A tryptophan in a helix is the most distinctive residue of this site, which lies on an ESAT-6-like protein from Mycobacteriales. The binder is a minibinder of 66 residues whose two helices lie against the target. Every structure and every outcome below is a prediction model's reading of the interface, not a laboratory measurement.

Target sequence: MSVKYSEGQLIQLAGDIRTSKSRLVESHDELAGYVNQLVATWEGGAQEAYRAKQAKWDSAHNDLLTILENIAKVVEDGAINMSTTDKKNAQAWL
Starting binder sequence: EDYSDLIKKYVEDLKRIESIEEIIPILDDDGNEALKEKIEKAKELIKMFKKFLKDVDKEIKKKNSK

Here is the predicted structure of the unmutated complex.
Amino acid sequence: MSVKYSEGQLIQLAGDIRTSKSRLVESHDELAGYVNQLVATWEGGAQEAYRAKQAKWDSAHNDLLTILENIAKVVEDGAINMSTTDKKNAQAWL
Amino acid sequence: EDYSDLIKKYVEDLKRIESIEEIIPILDDDGNEALKEKIEKAKELIKMFKKFLKDVDKEIKKKNSK
């Protein structure tokens, strides 16, 4: 089933995506900080193995942030294009 | 301070992102292959995060208990 969005709905959606991205950054930083402090007290072999897994987690986290921003930008650009088209059409009648 | 609370916050934020991707039907109708790929990649990353969090939780609880 197709769903069509208005300019205002697209702006709101882009804002929601960016808000969710910002929340994830905060919760990720808090969780990673806590885990880093605990892992620092571990014996070297266990610490090293965990640091390798955490590096993959951090890399994937950054990939997700980039993807979310790209999606938000596409949604926002769609809303901007709708607004620009409306202004041009109104002026063309004069 | 509580590790369980930090995990819950992170999981809730991941679920919020999953819900947004389900609400974007414009991506289904666009035929934009690159954007569809980005959404699918995001879903895969979120699945990886959930599995990783389970592993992290196990390791932390083992060390933190001792």

That tryptophan is the target's W57, and both binder helices reach it. From helix 1, the binder's Y10 lies against W57, L24, S27, H28 and L31 of the target and hydrogen-bonds to W57. From helix 2, the binder's F49 and F52 touch W57 as well. Around this center the target is mostly greasy, with L24, L31, L64, L68 and I71, and a second tryptophan, W42, sits in a loop near the end of binder helix 2. Charge gathers at the rim, where the target's E30 pairs with the binder's K9 and the target's R23 lies close to the binder's R16.

## Variant 1: Y10->T with K63->L

Assess whether changing Y10->T in the middle of helix 1, together with K63->L near the end of helix 2, damages binding to the target.

Result: It does; binding is predicted to suffer badly, and the starting design remains the best design so far. Y10 had its contacts around W57, and K63 lay against W42. In the variant the model cannot place either new side chain reliably. Losing the large aromatic ring at 10 may be part of the reason, but the two changes came together and cannot be separated here.

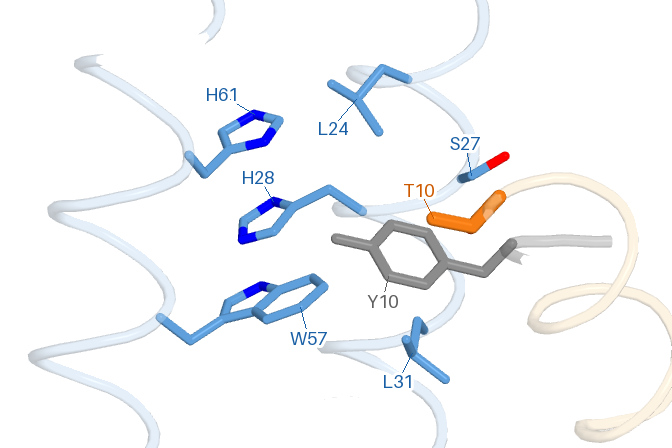
Close-up of Y10->T, with the old side chain in gray, the new one in orange and the target's L24, S27, H28, L31, W57 and H61 in blue. Here and below, any dashes link polar atoms that lie close in one sampled model; the text counts only contacts that most of the models share.

## Variant 2: A42->R

Does A42->R, in the middle of helix 2, render the binder less effective at binding the target?

Result: Yes, less effective by prediction, so the change is dropped. A42 only grazes the target's L64 and I67, while R42 presses against both. More contact does not help here. The likely reason is size: a long side chain has to fit where a methyl group sat.

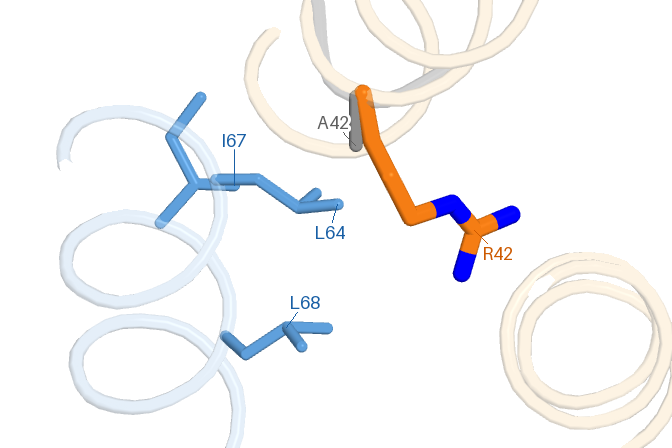
Close-up of A42->R with the target's L64, I67 and L68.

## Variant 3: I20->T with F52->I

True or false: relative to the best design so far, I20->T in helix 1 plus F52->I in helix 2 would favor binding to the target.

Result: False; the pair is predicted to disfavor binding strongly, and it is not kept. I20 touched the target's I17, and F52 touched K53, Q54 and W57. Neither replacement is placed with any confidence. One change adds polarity and the other removes an aromatic ring, so either could plausibly hurt, and this variant cannot say which does.

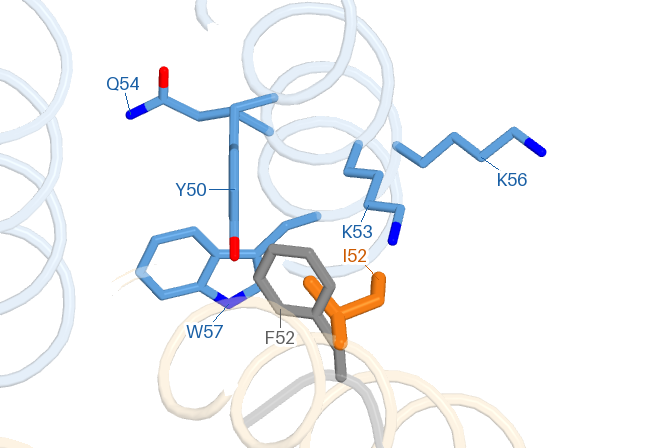
Close-up of F52->I with the target's Y50, K53, Q54, K56 and W57.

## Variant 4: P25->E

Which better describes the P25->E variant, changed near the end of helix 1: a stronger binder than the best design so far, or a weaker one?

Result: A stronger binder, by prediction, and E25 is carried forward. Neither P25 nor E25 holds a steady contact with the target. Elsewhere, the binder's K9 gains contact with S27 while I26 loses Y5, which does not explain the gain. Proline generally suits a helix poorly, so a better-behaved helix is one possible inference.

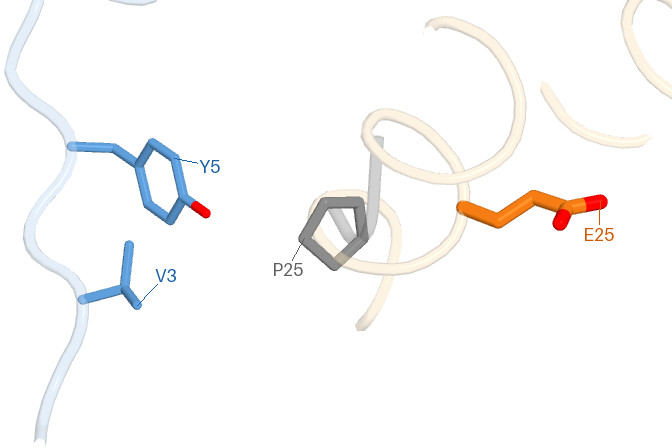
Close-up of P25->E with the target's V3 and Y5.

## Variant 5: E12->N

Would the binder bind better or worse after E12->N, in helix 1?

Result: Neither; predicted binding should be similar, and the best design so far stands. Position 12 has no steady target contact before or after, so trading a charged side chain for a neutral polar one probably matters little. The binder's F52 loses its contact with Y50, with no visible cost.

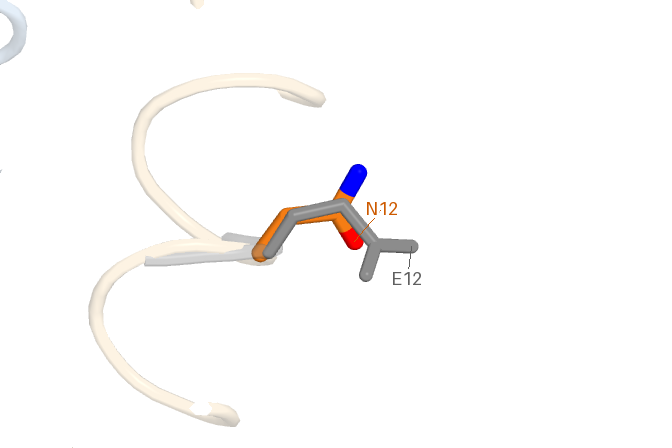
Close-up of E12->N, where no target residue is close enough to be drawn.

## Variant 6: A42->W

Assess whether A42->W, at the small helix 2 position seen earlier, damages binding to the target.

Result: It does; the predicted loss is large, and A42 stays. W42 of the binder gains contacts with the target's L64, L68 and I71, all greasy partners for a greasy ring. Since charged arginine and aromatic tryptophan both do worse than alanine here, excess size is the inference that fits both.

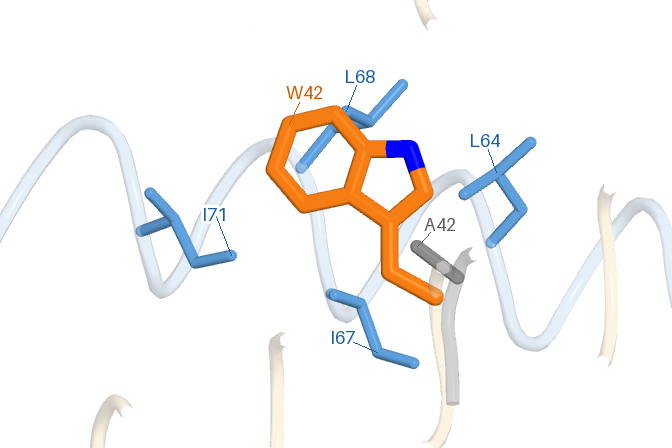
Close-up of A42->W with the target's L64, I67, L68 and I71.

## Variant 7: Y10->D

Does Y10->D, made alone in helix 1, render the binder less effective at binding the target?

Result: Yes, far less effective by prediction, and Y10 is retained. The tyrosine's contacts with L24, S27, H28, L31 and W57 have no reliable replacement, because the model finds no dependable placement for D10. A short, negatively charged side chain is likely a poor substitute for an aromatic ring among these neighbors.

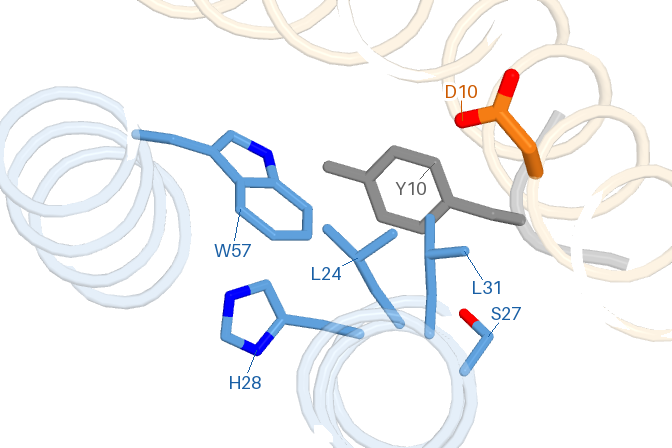
Close-up of Y10->D, the variant laid onto the earlier design's pose, with the target's L24, S27, H28, L31 and W57.

## Variant 8: K38->M with K63->E

True or false: relative to the best design so far, K38->M and K63->E, both in helix 2, would favor binding to the target.

Result: True, by prediction, and both changes are carried forward. M38 keeps the contacts K38 had with N70 and I71, and E63 keeps the contact with W42. The binder's L27 and L35 also reach the target's I80. At 38, an uncharged side chain may sit more easily beside I71, but the credit cannot be divided between the two changes.

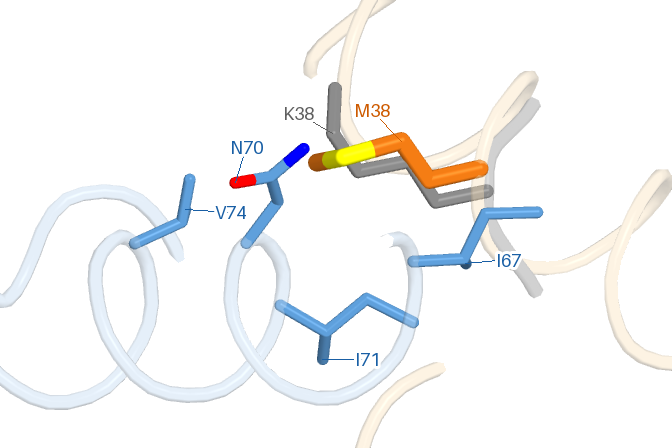
Close-up of K38->M with the target's I67, N70, I71 and V74.

## Variant 9: Y10->F

Which better describes the Y10->F variant, which keeps the ring in helix 1 but removes its hydroxyl: a stronger binder than the best design so far, or a weaker one?

Result: A weaker one, by prediction, so Y10 stays. F10 still touches L24, S27, H28, L31 and W57, but the hydrogen bond to W57 is gone. That lost polar contact is the likeliest reason, although small shifts elsewhere, such as the binder's D29 coming near the like-charged D86, may contribute.

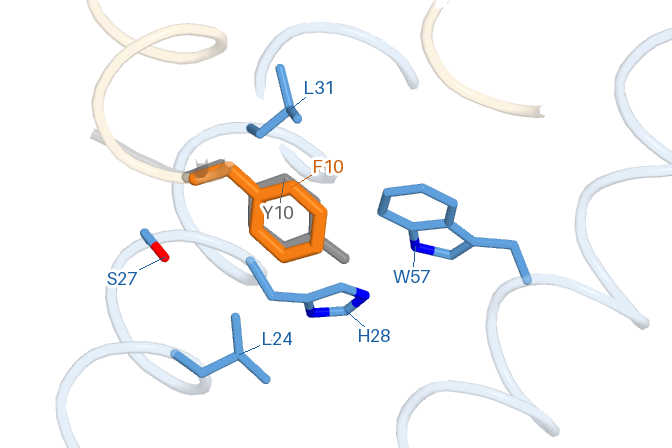
Close-up of Y10->F with the target's L24, S27, H28, L31 and W57.

## Variant 10: I17->T

Would the binder bind better or worse after I17->T, in helix 1?

Result: Worse, apparently, and by a large predicted margin; I17 is kept. The isoleucine touched the target's L24 and L68, whereas T17 keeps only L68. A smaller, more polar side chain probably suits this greasy pocket badly. The binder's R16 also loses a hydrogen bond to S20.

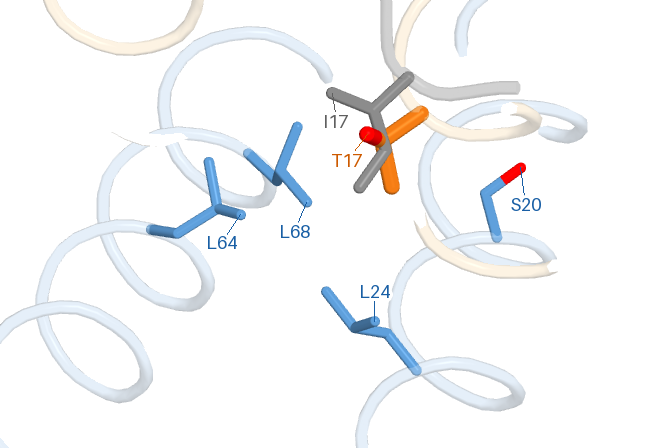
Close-up of I17->T with the target's S20, L24, L64 and L68.

## Variant 11: E59->M

Assess whether E59->M, toward the end of helix 2, damages binding to the target.

Result: It doesn't; binding is predicted to improve, and M59 joins the best design so far. E59 touched only W42, while M59 touches W42, A49, Y50 and K53. An uncharged, flexible side chain likely suits this largely nonpolar patch better than an acid does. The gain comes even though L27 and L35 lose I80.

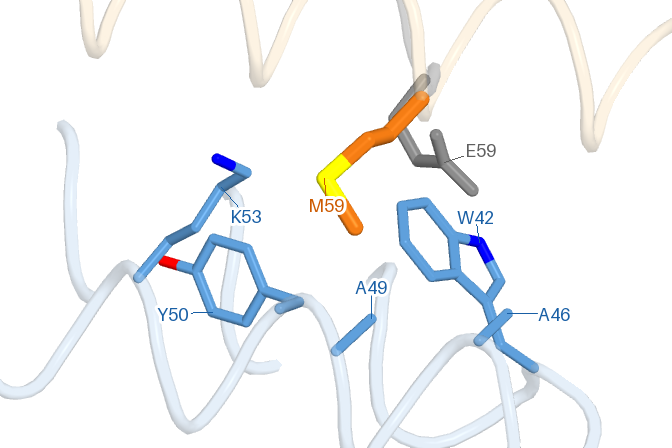
Close-up of E59->M with the target's W42, A46, A49, Y50 and K53.

## Variant 12: L6->M

Does L6->M, near the start of helix 1, render the binder less effective at binding the target?

Result: No; equally effective by prediction, so L6 simply remains. Both side chains touch the target's E30, L31 and Y34. They are similar in size and both nonpolar, which probably explains the tie. The binder's K9 loses its salt bridge with E26, without a clear penalty.

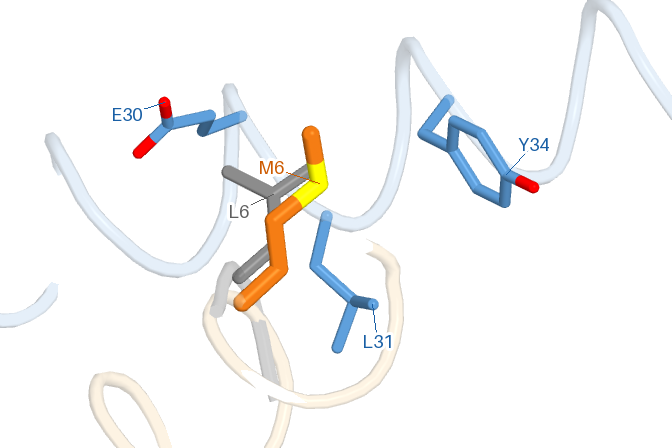
Close-up of L6->M with the target's E30, L31 and Y34.

## Variant 13: Y10->K

True or false: relative to the best design so far, Y10->K in helix 1 would favor binding to the target.

Result: False; it is predicted to disfavor binding strongly, and Y10 stays. In place of the tyrosine's five neighbors and its hydrogen bond to W57, K10 has only a hydrogen bond to the backbone of L24. Length and polarity seem not to make up for the missing aromatic ring.

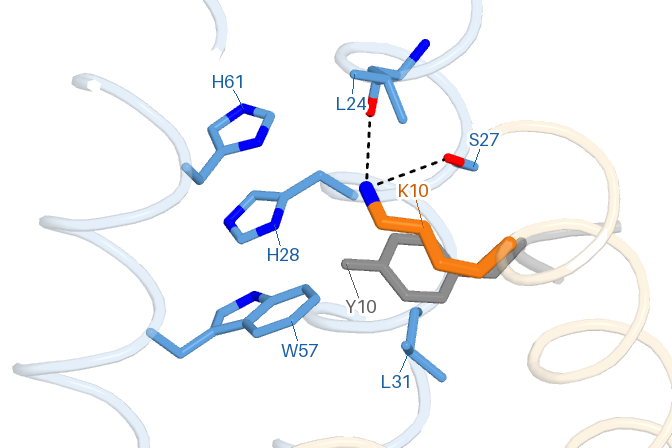
Close-up of Y10->K with the target's L24, S27, H28, L31, W57 and H61.

## Variant 14: R16->T

Which better describes the R16->T variant, changed in helix 1: a stronger binder than the best design so far, or a weaker one?

Result: Neither; it is predicted to bind equivalently, and R16 remains. The arginine touched the target's S20 and R23 but sat close to R23's like charge. T16 makes only a faint contact with S20. Lost contact and relieved repulsion may roughly cancel.

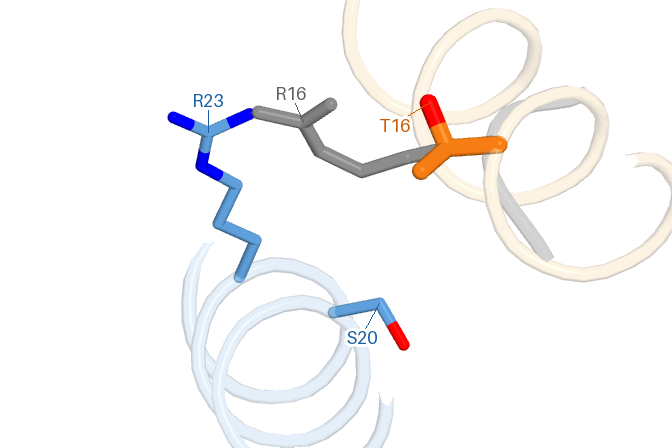
Close-up of R16->T with the target's S20 and R23.

## Variant 15: Y10->F, with M59 present

Would the binder bind better or worse after Y10->F, now made in the design that carries M59?

Result: Worse, apparently, as the model also predicted before M59 was added; Y10 is kept. F10 still touches L24, S27, H28 and L31, but it loses both the hydrogen bond and the listed contact with W57. The missing hydroxyl again offers the simplest explanation.

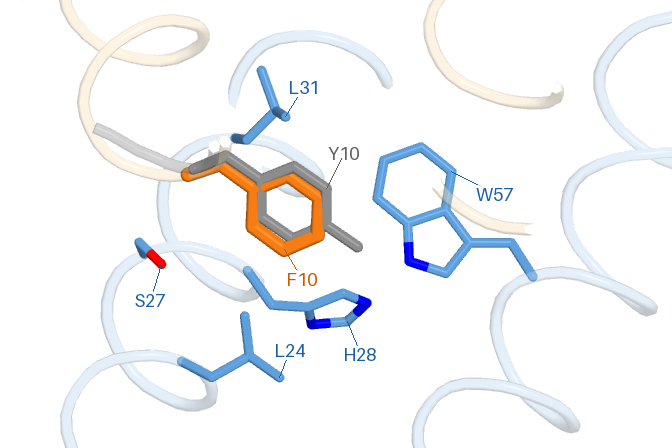
Close-up of Y10->F, in the M59 design, with the target's L24, S27, H28, L31 and W57.

## Variant 16: L27->V with M59->F

Assess whether L27->V at the end of helix 1, together with M59->F in helix 2, damages binding to the target.

Result: It does; binding is predicted to suffer, and neither change is kept. V27 still touches Y5. F59 keeps W42, A49 and Y50, gains A46 and loses K53. These contacts do not clearly explain the drop, and the two changes cannot be told apart.

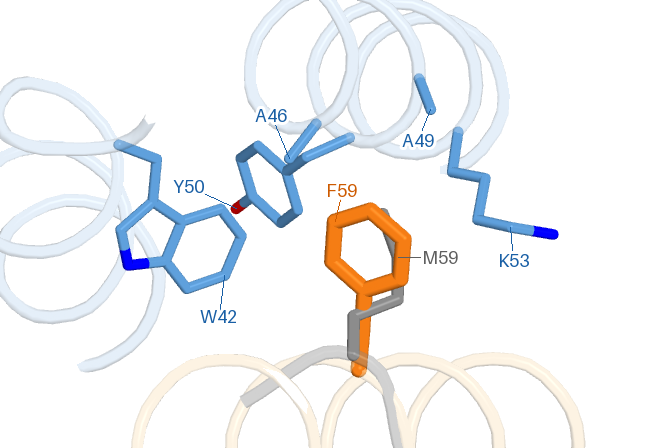
Close-up of M59->F with the target's W42, A46, A49, Y50 and K53.

## The best design and its lessons

The best design overall is the one reached with E59->M. It differs from the start by P25->E, K38->M, E59->M and K63->E, and it is predicted to be far better than the start.

Final binder sequence: EDYSDLIKKYVEDLKRIESIEEIIEILDDDGNEALKEMIEKAKELIKMFKKFLKDVDKMIKKENSK

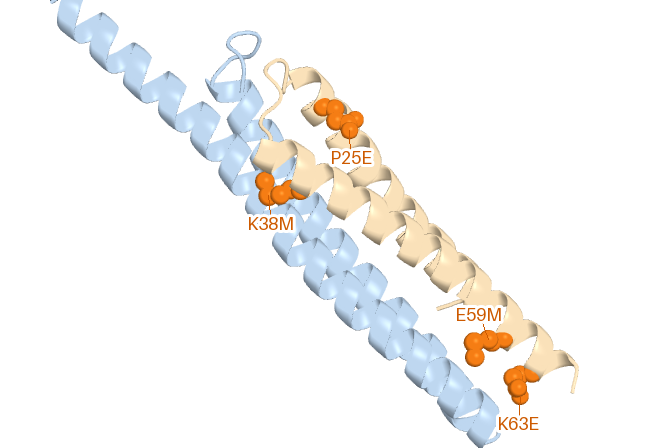
The whole final complex, with the target in pale blue, the binder in pale orange and the side chains that differ from the start as orange spheres.

What does this target want from a binder? Above all, the predictions favor tyrosine at 10, where the ring meets L24, L31 and W57 and the hydroxyl allows a hydrogen bond to W57. Phenylalanine is predicted to be worse in both designs tried, and aspartate and lysine far worse. Threonine points the same way, though it was tested alongside another change.

At 17, the predictions favor a greasy side chain against L24 and L68 over threonine. At 42, they favor something small, since arginine and tryptophan both lose despite touching more of the target. At 59, methionine is favored over glutamate beside W42, A49 and Y50; phenylalanine remains unsettled because L27 changed with it.

Other lessons are looser. M38 and E63 are favored as a pair, with no way to rank them. I20 and F52 are best left alone for now, although only their joint replacement was tested. Glutamate at 25 is favored without any target contact to explain it. Positions 6, 12 and 16 tolerate the single change tried at each. The binder's F49 and L45 also line the greasy core, but neither was varied, so their importance is only an inference from their contacts.

The broad advice is to keep an aromatic ring with a hydroxyl near W57, keep greasy side chains over the greasy core, and avoid bulk where the helices leave little room. An added contact is not, by itself, a predicted gain.